# Side-chain substitutions in a minibinder against TsaE

A binder to this site must cover aromatic and aliphatic side chains while accommodating nearby charges and loop backbone, whose polar groups are costly to bury without partners. The target is the tRNA threonylcarbamoyladenosine biosynthesis protein TsaE from a Xanthomonadales bacterium. All structures and binding effects here are computed and would need confirmation by experiment.

Target: MTVAGHLPDENALELLAQRLHAAAGQSLAIALEGPLGAGKTSFARALLRSLGHAGPVRSPTYTLVEQYPLAQGQVWHLDLYRLGSPEEADWLGLHDFEPDQDWLLVEWPQRAADHLPGLDLRLVLDYADPGRDYQIEALSARGQRLLRSLAAS

Starting 66-residue binder: QRREAERRATMKRLAREILAEDPNLTFAQLARRLIDRLEELGLPDYLEDLDFYFDAIREAYKESRQ

Modelled complex:
Amino acid sequence: MTVAGHLPDENALELLAQRLHAAAGQSLAIALEGPLGAGKTSFARALLRSLGHAGPVRSPTYTLVEQYPLAQGQVWHLDLYRLGSPEEADWLGLHDFEPDQDWLLVEWPQRAADHLPGLDLRLVLDYADPGRDYQIEALSARGQRLLRSLAAS
Amino acid sequence: QRREAERRATMKRLAREILAEDPNLTFAQLARRLIDRLEELGLPDYLEDLDFYFDAIREAYKESRQ
Repeated sequence: MTVAGHLPDENALELLAQRLHAAAGQSLAIALEGPLGAGKTSFARALLRSLGHAGPVRSPTYTLVEQYPLAQGQVWHLDLYRLGSPEEADWLGLHDFEPDQDWLLVEWPQRAADHLPGLDLRLVLDYADPGRDYQIEALSARGQRLLRSLAAS
Repeated sequence: QRREAERRATMKRLAREILAEDPNLTFAQLARRLIDRLEELGLPDYLEDLDFYFDAIREAYKESRQ
């Protein structure tokens, strides 16, 4: 199941993040894809804001992972482009990941092979003029239920 | 070349020093401290080459886990 649309500006991107938060409830695991500058970091920031995070949002480019505590659970933002091998996934601290309470935002999930938690959605962002195009693909049964809810709203 | 080798040695030494101070750091914690240390030393240009950065920090981190 796939949902697609157009985001004319940053407010639309924030609304998409809010809609995904509302549909998912307490947790979501999502792959973020798209060229540099297509909005992956902006989406992560928007989702973190919707989840109640008020502080700075750091790029995980140098750290591979950034974590943000929430009132319940936390957000894990991963950029695995520079992961040297799937075994280095042990460096991410994912043994502490709680699938029912935590949010996972992962760039380049393929670099970890099968060492990641299961993903629910894949969000693809691409340049449009003006704004961005997006496409969301369900990767799990939970992801399919979430996309049906999103499309009905 | 010689400056590049010197920069690599400096970054590896800094990472090893950080890990000697706190051996149980996660990779992300090491990376954050290394970035902060480079800024304190006036060396933020060491972060401009991602391949160079990752070569250095990965080597130091792997050593600390063995």

Each variant is built on and compared with the reference, the best design so far. Target residues are labelled as such; all others belong to the binder.

## L47I/D51Y/Y61F

Leu47 in helix 3 packs against target Tyr62 and hydrogen-bonds to it through its backbone. In helix 4, Asp51 pairs with target Arg82, and Tyr61 touches target Trp91. The variant is a far poorer predicted binder. It has no reliable pose, so the lost carboxylate is only one possible cause.

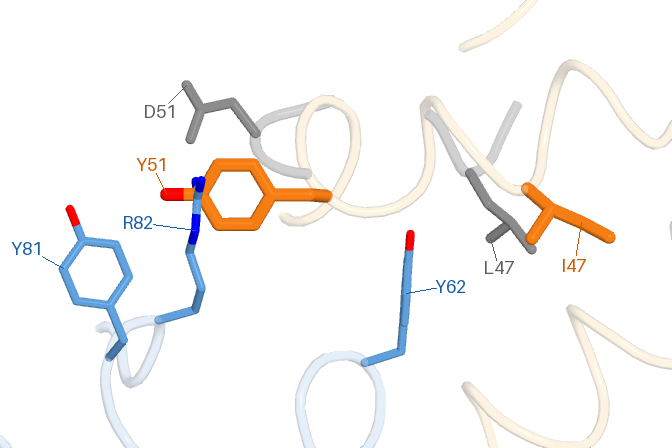
D51Y and L47I overlaid on the reference pose near target Tyr62 and Arg82, with old side chains gray, new ones orange and target residues blue. Only one of the repeated predictions is pictured each time, with dashes for its possible hydrogen bonds; the text goes by what most predictions agree on, which may be fewer bonds.

## F54Y/R58P

In helix 4, Phe54 contacts target Tyr62, Leu64 and Arg82. Arg58 bridges to target Glu88, lies against target Trp91 and hydrogen-bonds to the target Arg82 backbone. The modelled interaction gets much weaker, and placement becomes uncertain. Proline cannot supply arginine's bonds and may distort the helix.

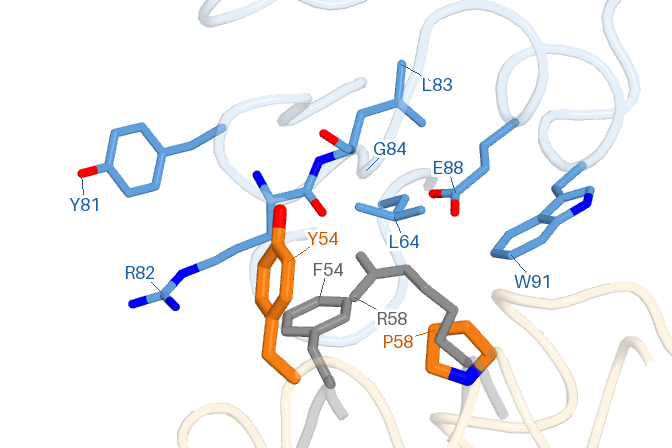
F54Y and R58P overlaid on the reference pose near target Leu64, Arg82, Glu88 and Trp91.

## Y53F/F54L

Tyr53, beside Phe54, packs against target Tyr62 and hydrogen-bonds to its backbone. The pair is predicted to impair binding severely. Phe53 retains only the packing, and Leu54 reaches only target Arg82. Contacts gained by Phe27 and Ala28 apparently cannot offset this loosened grip and a lost Lys62 salt bridge.

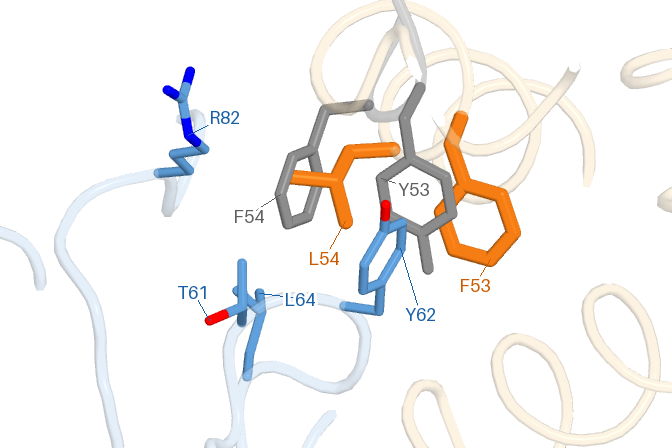
F54L and Y53F beside target Tyr62, Leu64 and Arg82.

## Y53I/K62D

Tyr53 changes along with Lys62, a helix 4 residue that pairs with target Glu88 and touches target Trp91. This variant is far inferior by the score and has no dependable pose. Isoleucine lacks the hydroxyl, and aspartate may repel target Glu88.

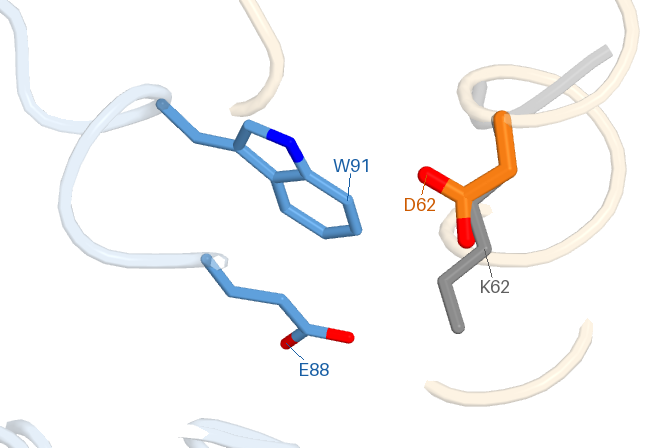
K62D overlaid on the reference pose near target Glu88 and Trp91.

## A31M/D51Y

Ala31 in helix 2 touches target Thr63, while Asp51 neutralizes target Arg82. Together the substitutions are predicted to diminish binding sharply. Both larger residues reach target Tyr62, but Leu47 loses hold of it. Tyr51 trades the salt bridge for packing and a hydrogen bond from its backbone. Crowding and lost charge pairing may both contribute.

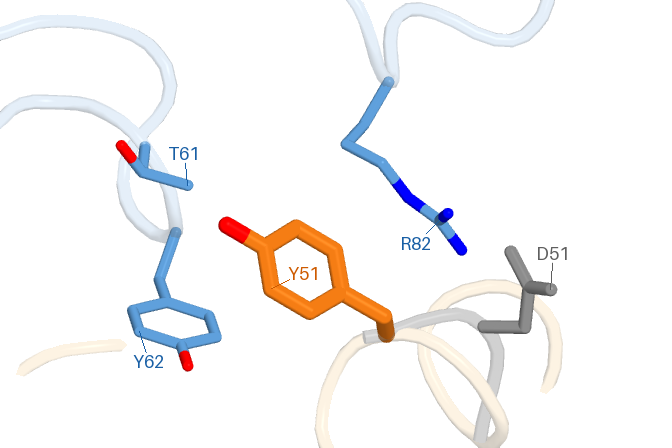
D51Y beside target Thr61, Tyr62 and Arg82.

## T26N/L50P

Thr26, in a loop, has no persistent target contact; Leu50 in helix 4 touches target Thr61, Tyr62 and Arg82. The variant is a better predicted binder and becomes the reference.

Asn26 grazes target Trp91, Leu92 and Gly93, and Pro50 keeps target Tyr62 and Arg82. Phe27 shifts from target Thr63 to target Leu92 and gains a backbone-to-backbone hydrogen bond with target Trp91, while the Lys62 salt bridge disappears. Proline suits a helix's first turn and may help reseat the binder, though neither substitution is tested alone.

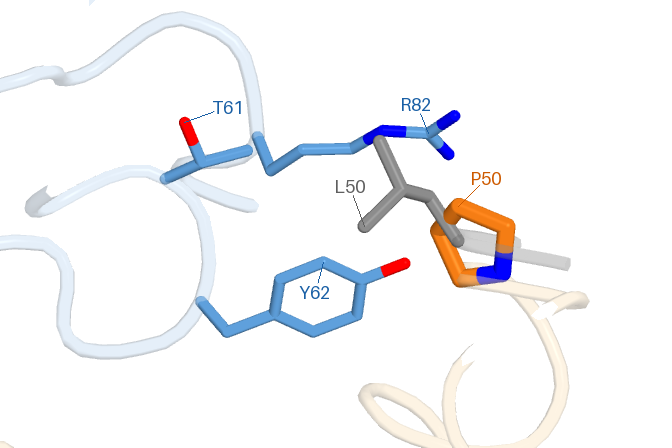
L50P beside target Thr61, Tyr62 and Arg82.

## A15G/Y53F/F54L

Ala15 in helix 1 lies off the interface, while Tyr53 and Phe54 both hold target Tyr62. The modelled interaction gets weaker. Position 53 again loses its hydrogen bond, and Leu54 touches only target Arg82, although Pro50 gains target Thr61. Glycine may also destabilize helix 1.

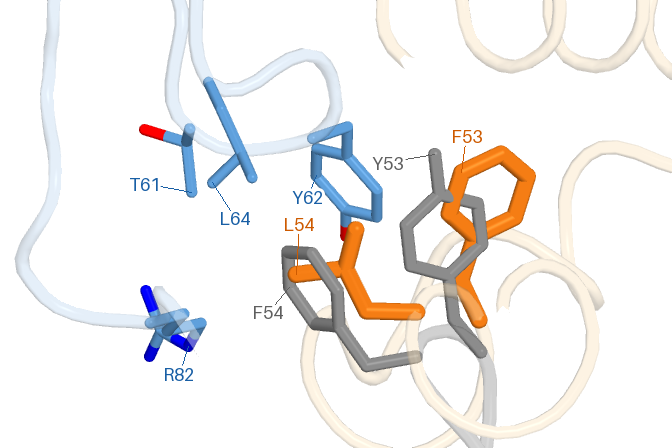
F54L and Y53F with target Thr61, Tyr62, Leu64 and Arg82.

## R7H/Y53F/F54L

The same aromatic pair changes alongside Arg7, another helix 1 residue without steady target contact. The result is inferior by the score. Leu54 keeps target Leu64 this time, which points to the recurring losses at target Tyr62, the hydrogen bond from position 53 and packing from position 54, as the likelier cause.

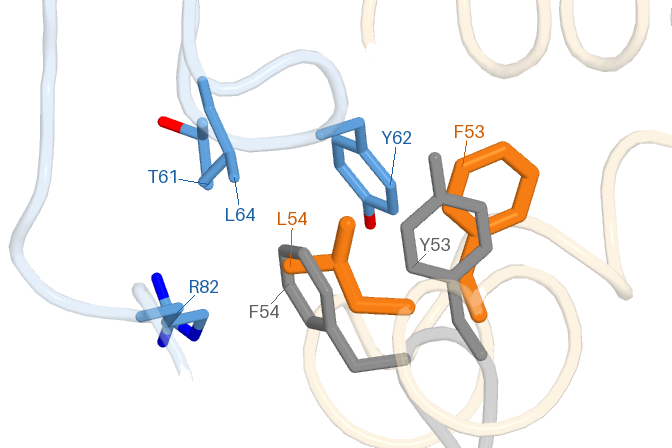
F54L and Y53F near target Tyr62, Leu64 and Arg82.

## F27Y/Y53N

Phe27 in helix 2 lies against target Leu64, Trp91 and Leu92, and Tyr53 bonds to the target Tyr62 backbone. The variant is a much poorer predicted binder. Tyr27 keeps its contacts, adds target Thr63 and bonds to that backbone itself, while Asn53 still touches and hydrogen-bonds to target Tyr62. These contacts do not explain the decline, though losing the large ring at position 53 may matter.

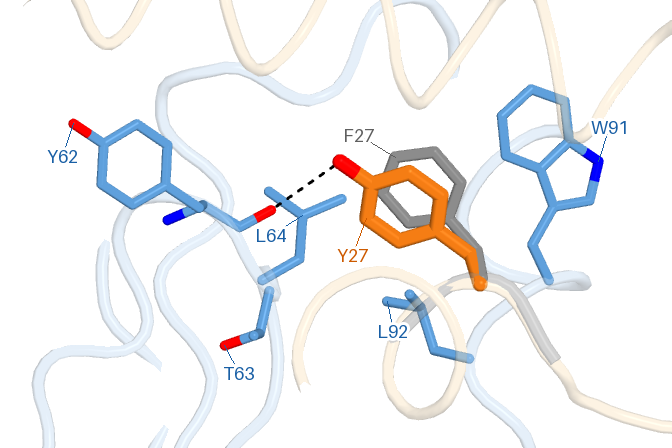
F27Y among target Tyr62, Thr63, Leu64, Trp91 and Leu92.

## A28S/Y61W/K62R

Ala28 in helix 2 touches Val65 on a target strand, while Tyr61 and Lys62 contact target Trp91. The combination is predicted to improve binding and is carried forward as the reference.

Ser28 keeps its packing and adds hydrogen bonds to the backbone of target Thr63 and Val65. Trp61 offers target Trp91 a broader ring, and Arg62 restores the salt bridge to target Glu88. Each plausibly helps, but their contributions are not separated.

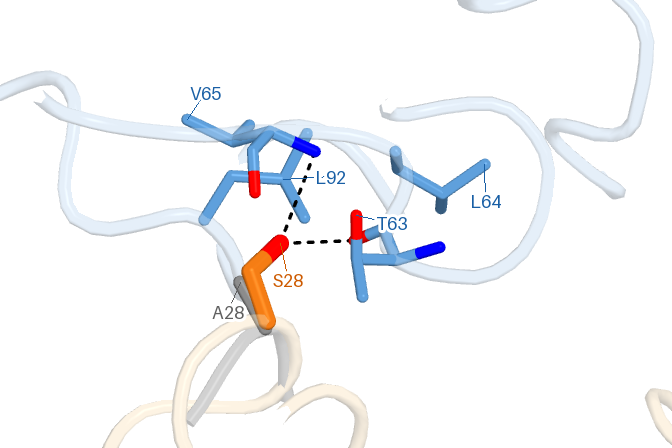
A28S beside target Thr63, Leu64 and Val65.

## F54L/W61Y

Phe54 spans target Tyr62, Leu64 and Arg82, and Trp61 rests on target Trp91. Shrinking both is predicted to diminish binding. Tyr61 preserves its contact, but Leu54 retains only target Arg82, and the unchanged Tyr53 loses its hydrogen bond. The Phe54 ring may therefore help position its neighbour.

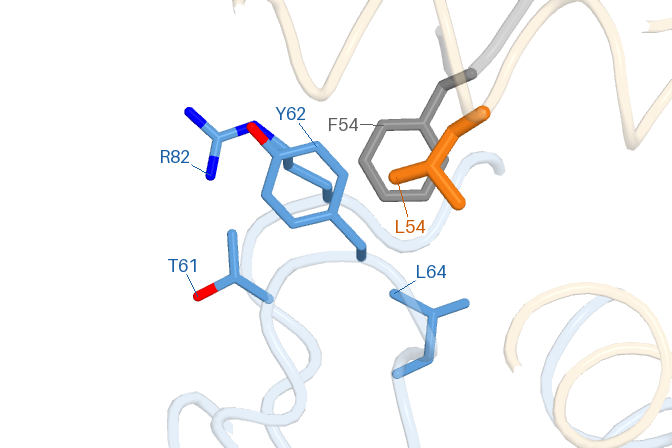
F54L beside target Tyr62, Leu64 and Arg82.

## I35L/Y53R

Ile35 in helix 2 and Tyr53 both pack against target Tyr62. With both replaced, the modelled interaction becomes far weaker. Leu35 only brushes the target, Arg53 lacks the hydrogen bond, Leu47 disengages and Pro50 leaves target Arg82. The enclosure of target Tyr62 seems to depend on precise side-chain shape.

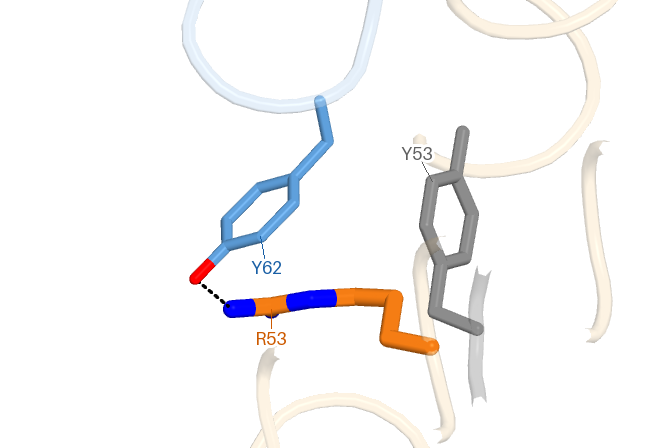
Y53R beside target Tyr62.

## F27M/Q29N

Phe27 covers target Leu64, Trp91 and Leu92, whereas Gln29, also in helix 2, only grazes target Gln67. The variant is markedly inferior by the score. Met27 keeps target Trp91 but exchanges both leucines for target Glu88. Asn29 makes no steady contact, and Arg58 leaves target Trp91. A flexible chain probably fills this hydrophobic patch less well than a ring.

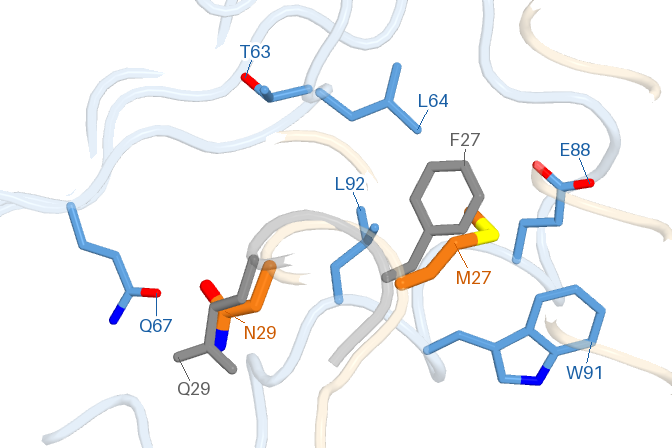
F27M and Q29N near target Leu64, Gln67, Glu88, Trp91 and Leu92.

## P50S/R62A

Pro50 touches target Tyr62 and Arg82; Arg62 engages target Glu88 and Trp91. Predicted binding is essentially unchanged, and the reference stands. Ser50 keeps target Tyr62 and hydrogen-bonds to target Arg82, while Ala62 makes no lasting contact and Arg58 leaves target Trp91. Either the Arg62 salt bridge contributes little or the new bond compensates.

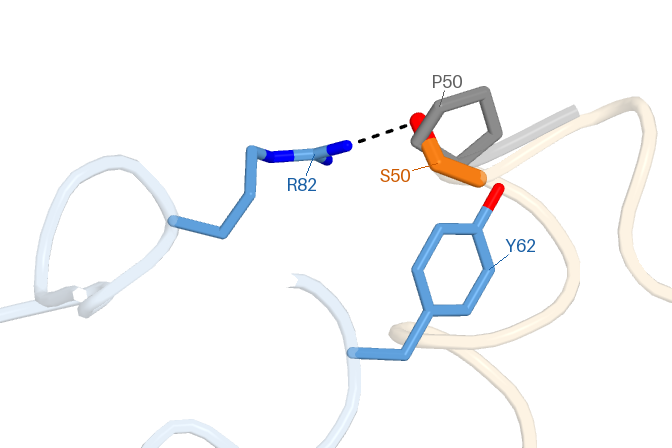
P50S beside target Tyr62 and Arg82.

## L47F/Y53M/R62Y

Leu47 and Tyr53 each hydrogen-bond to target Tyr62, and Arg62 pairs with target Glu88. The set is predicted to impair binding greatly. Phe47 and Met53 still pack but form neither bond. Tyr62 of the binder hydrogen-bonds to target Glu88, while Phe27, Pro50 and Arg58 shed contacts. Since position 62 tolerates alanine in the preceding variant, the changes at 47 and 53 are the stronger suspects.

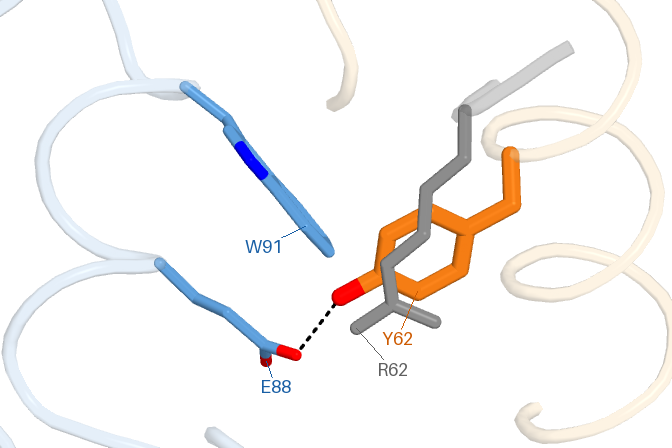
R62Y beside target Glu88 and Trp91.

## S28T/P50D

Ser28 bonds to the backbone of target Thr63 and Val65, and Pro50 lies against target Tyr62 and Arg82. This is a far poorer predicted binder. Thr28 loses the bond to target Val65, perhaps because branching restricts its hydroxyl. Asp50 hydrogen-bonds to target Tyr62 but forms no salt bridge with target Arg82, possibly leaving its charge poorly compensated.

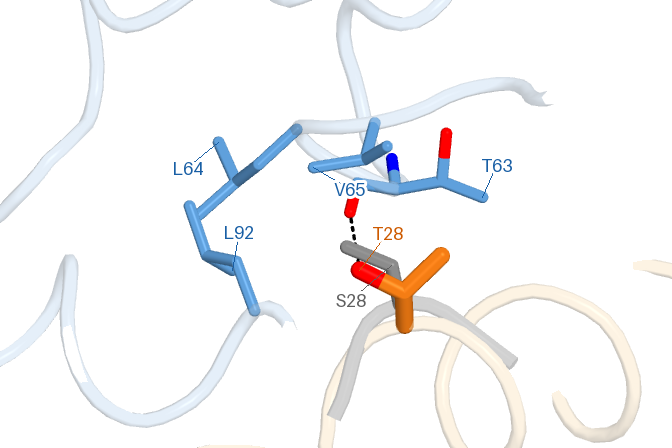
S28T beside target Thr63, Leu64 and Val65.

## R58K/W61E/R62V

All three original residues contact target Trp91, and both arginines pair with target Glu88. The modelled interaction gets much weaker, with no credible pose. Lysine offers fewer hydrogen-bond donors, glutamate puts negative charge near target Glu88, and valine is short and uncharged, so any could contribute.

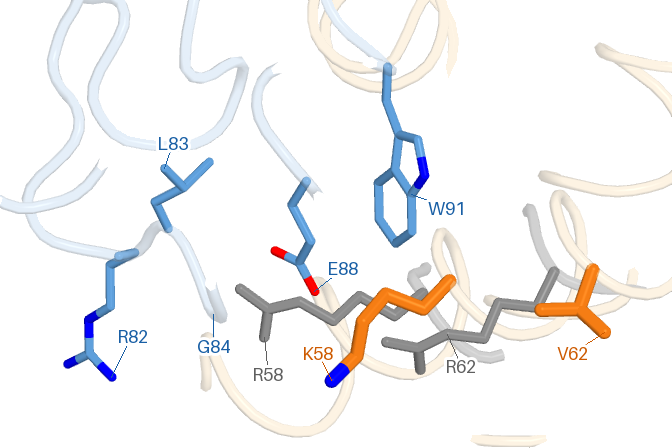
R58K and R62V overlaid on the reference pose near target Arg82, Glu88 and Trp91.

## The final design and what the site favors

The best design carries T26N/A28S/L50P/Y61W/K62R. It is a better predicted binder than the start, with a confidently modelled interface.

Final sequence: QRREAERRATMKRLAREILAEDPNLNFSQLARRLIDRLEELGLPDYLEDPDFYFDAIREAWRESRQ

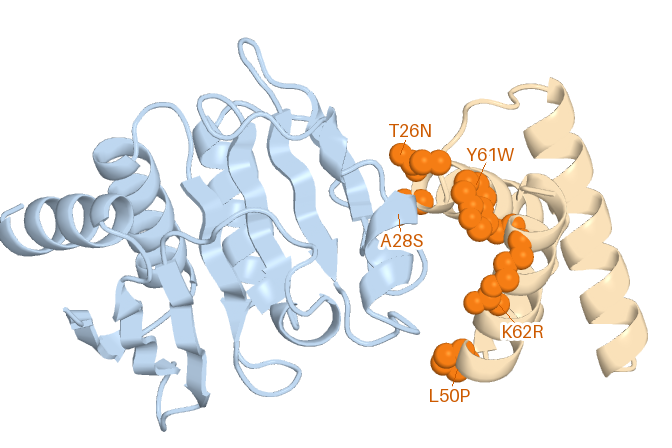
The final complex, with the target pale blue, the binder pale orange and side chains that differ from the start as orange spheres.

The predictions favor enclosing target Tyr62 with Ile35, Leu47, Tyr53 and Phe54, keeping a hydroxyl-bearing ring at 53 and an aromatic ring at 54. Around target Trp91, they favor Phe27, which also covers target Leu64 and Leu92, and a large aromatic at 61. Small residues suit helix 2, with Ser28 bonding to target backbone and Ala31 against target Thr63.

The favored charge pairs are Asp51 with target Arg82 and Arg58 with target Glu88; Arg32 and Asp36 also pair with target Glu66 and Arg58, respectively. Positions 50 and 62 appear more flexible, accepting Pro50 with Arg62 or Ser50 with Ala62.

The predictions disfavor replacing Tyr53, shrinking Phe27 or Phe54, adding bulk at 31 or 51, placing proline at 58, and introducing acids at 50, 61 or 62. Because every variant combines substitutions, these position-specific preferences remain inferences.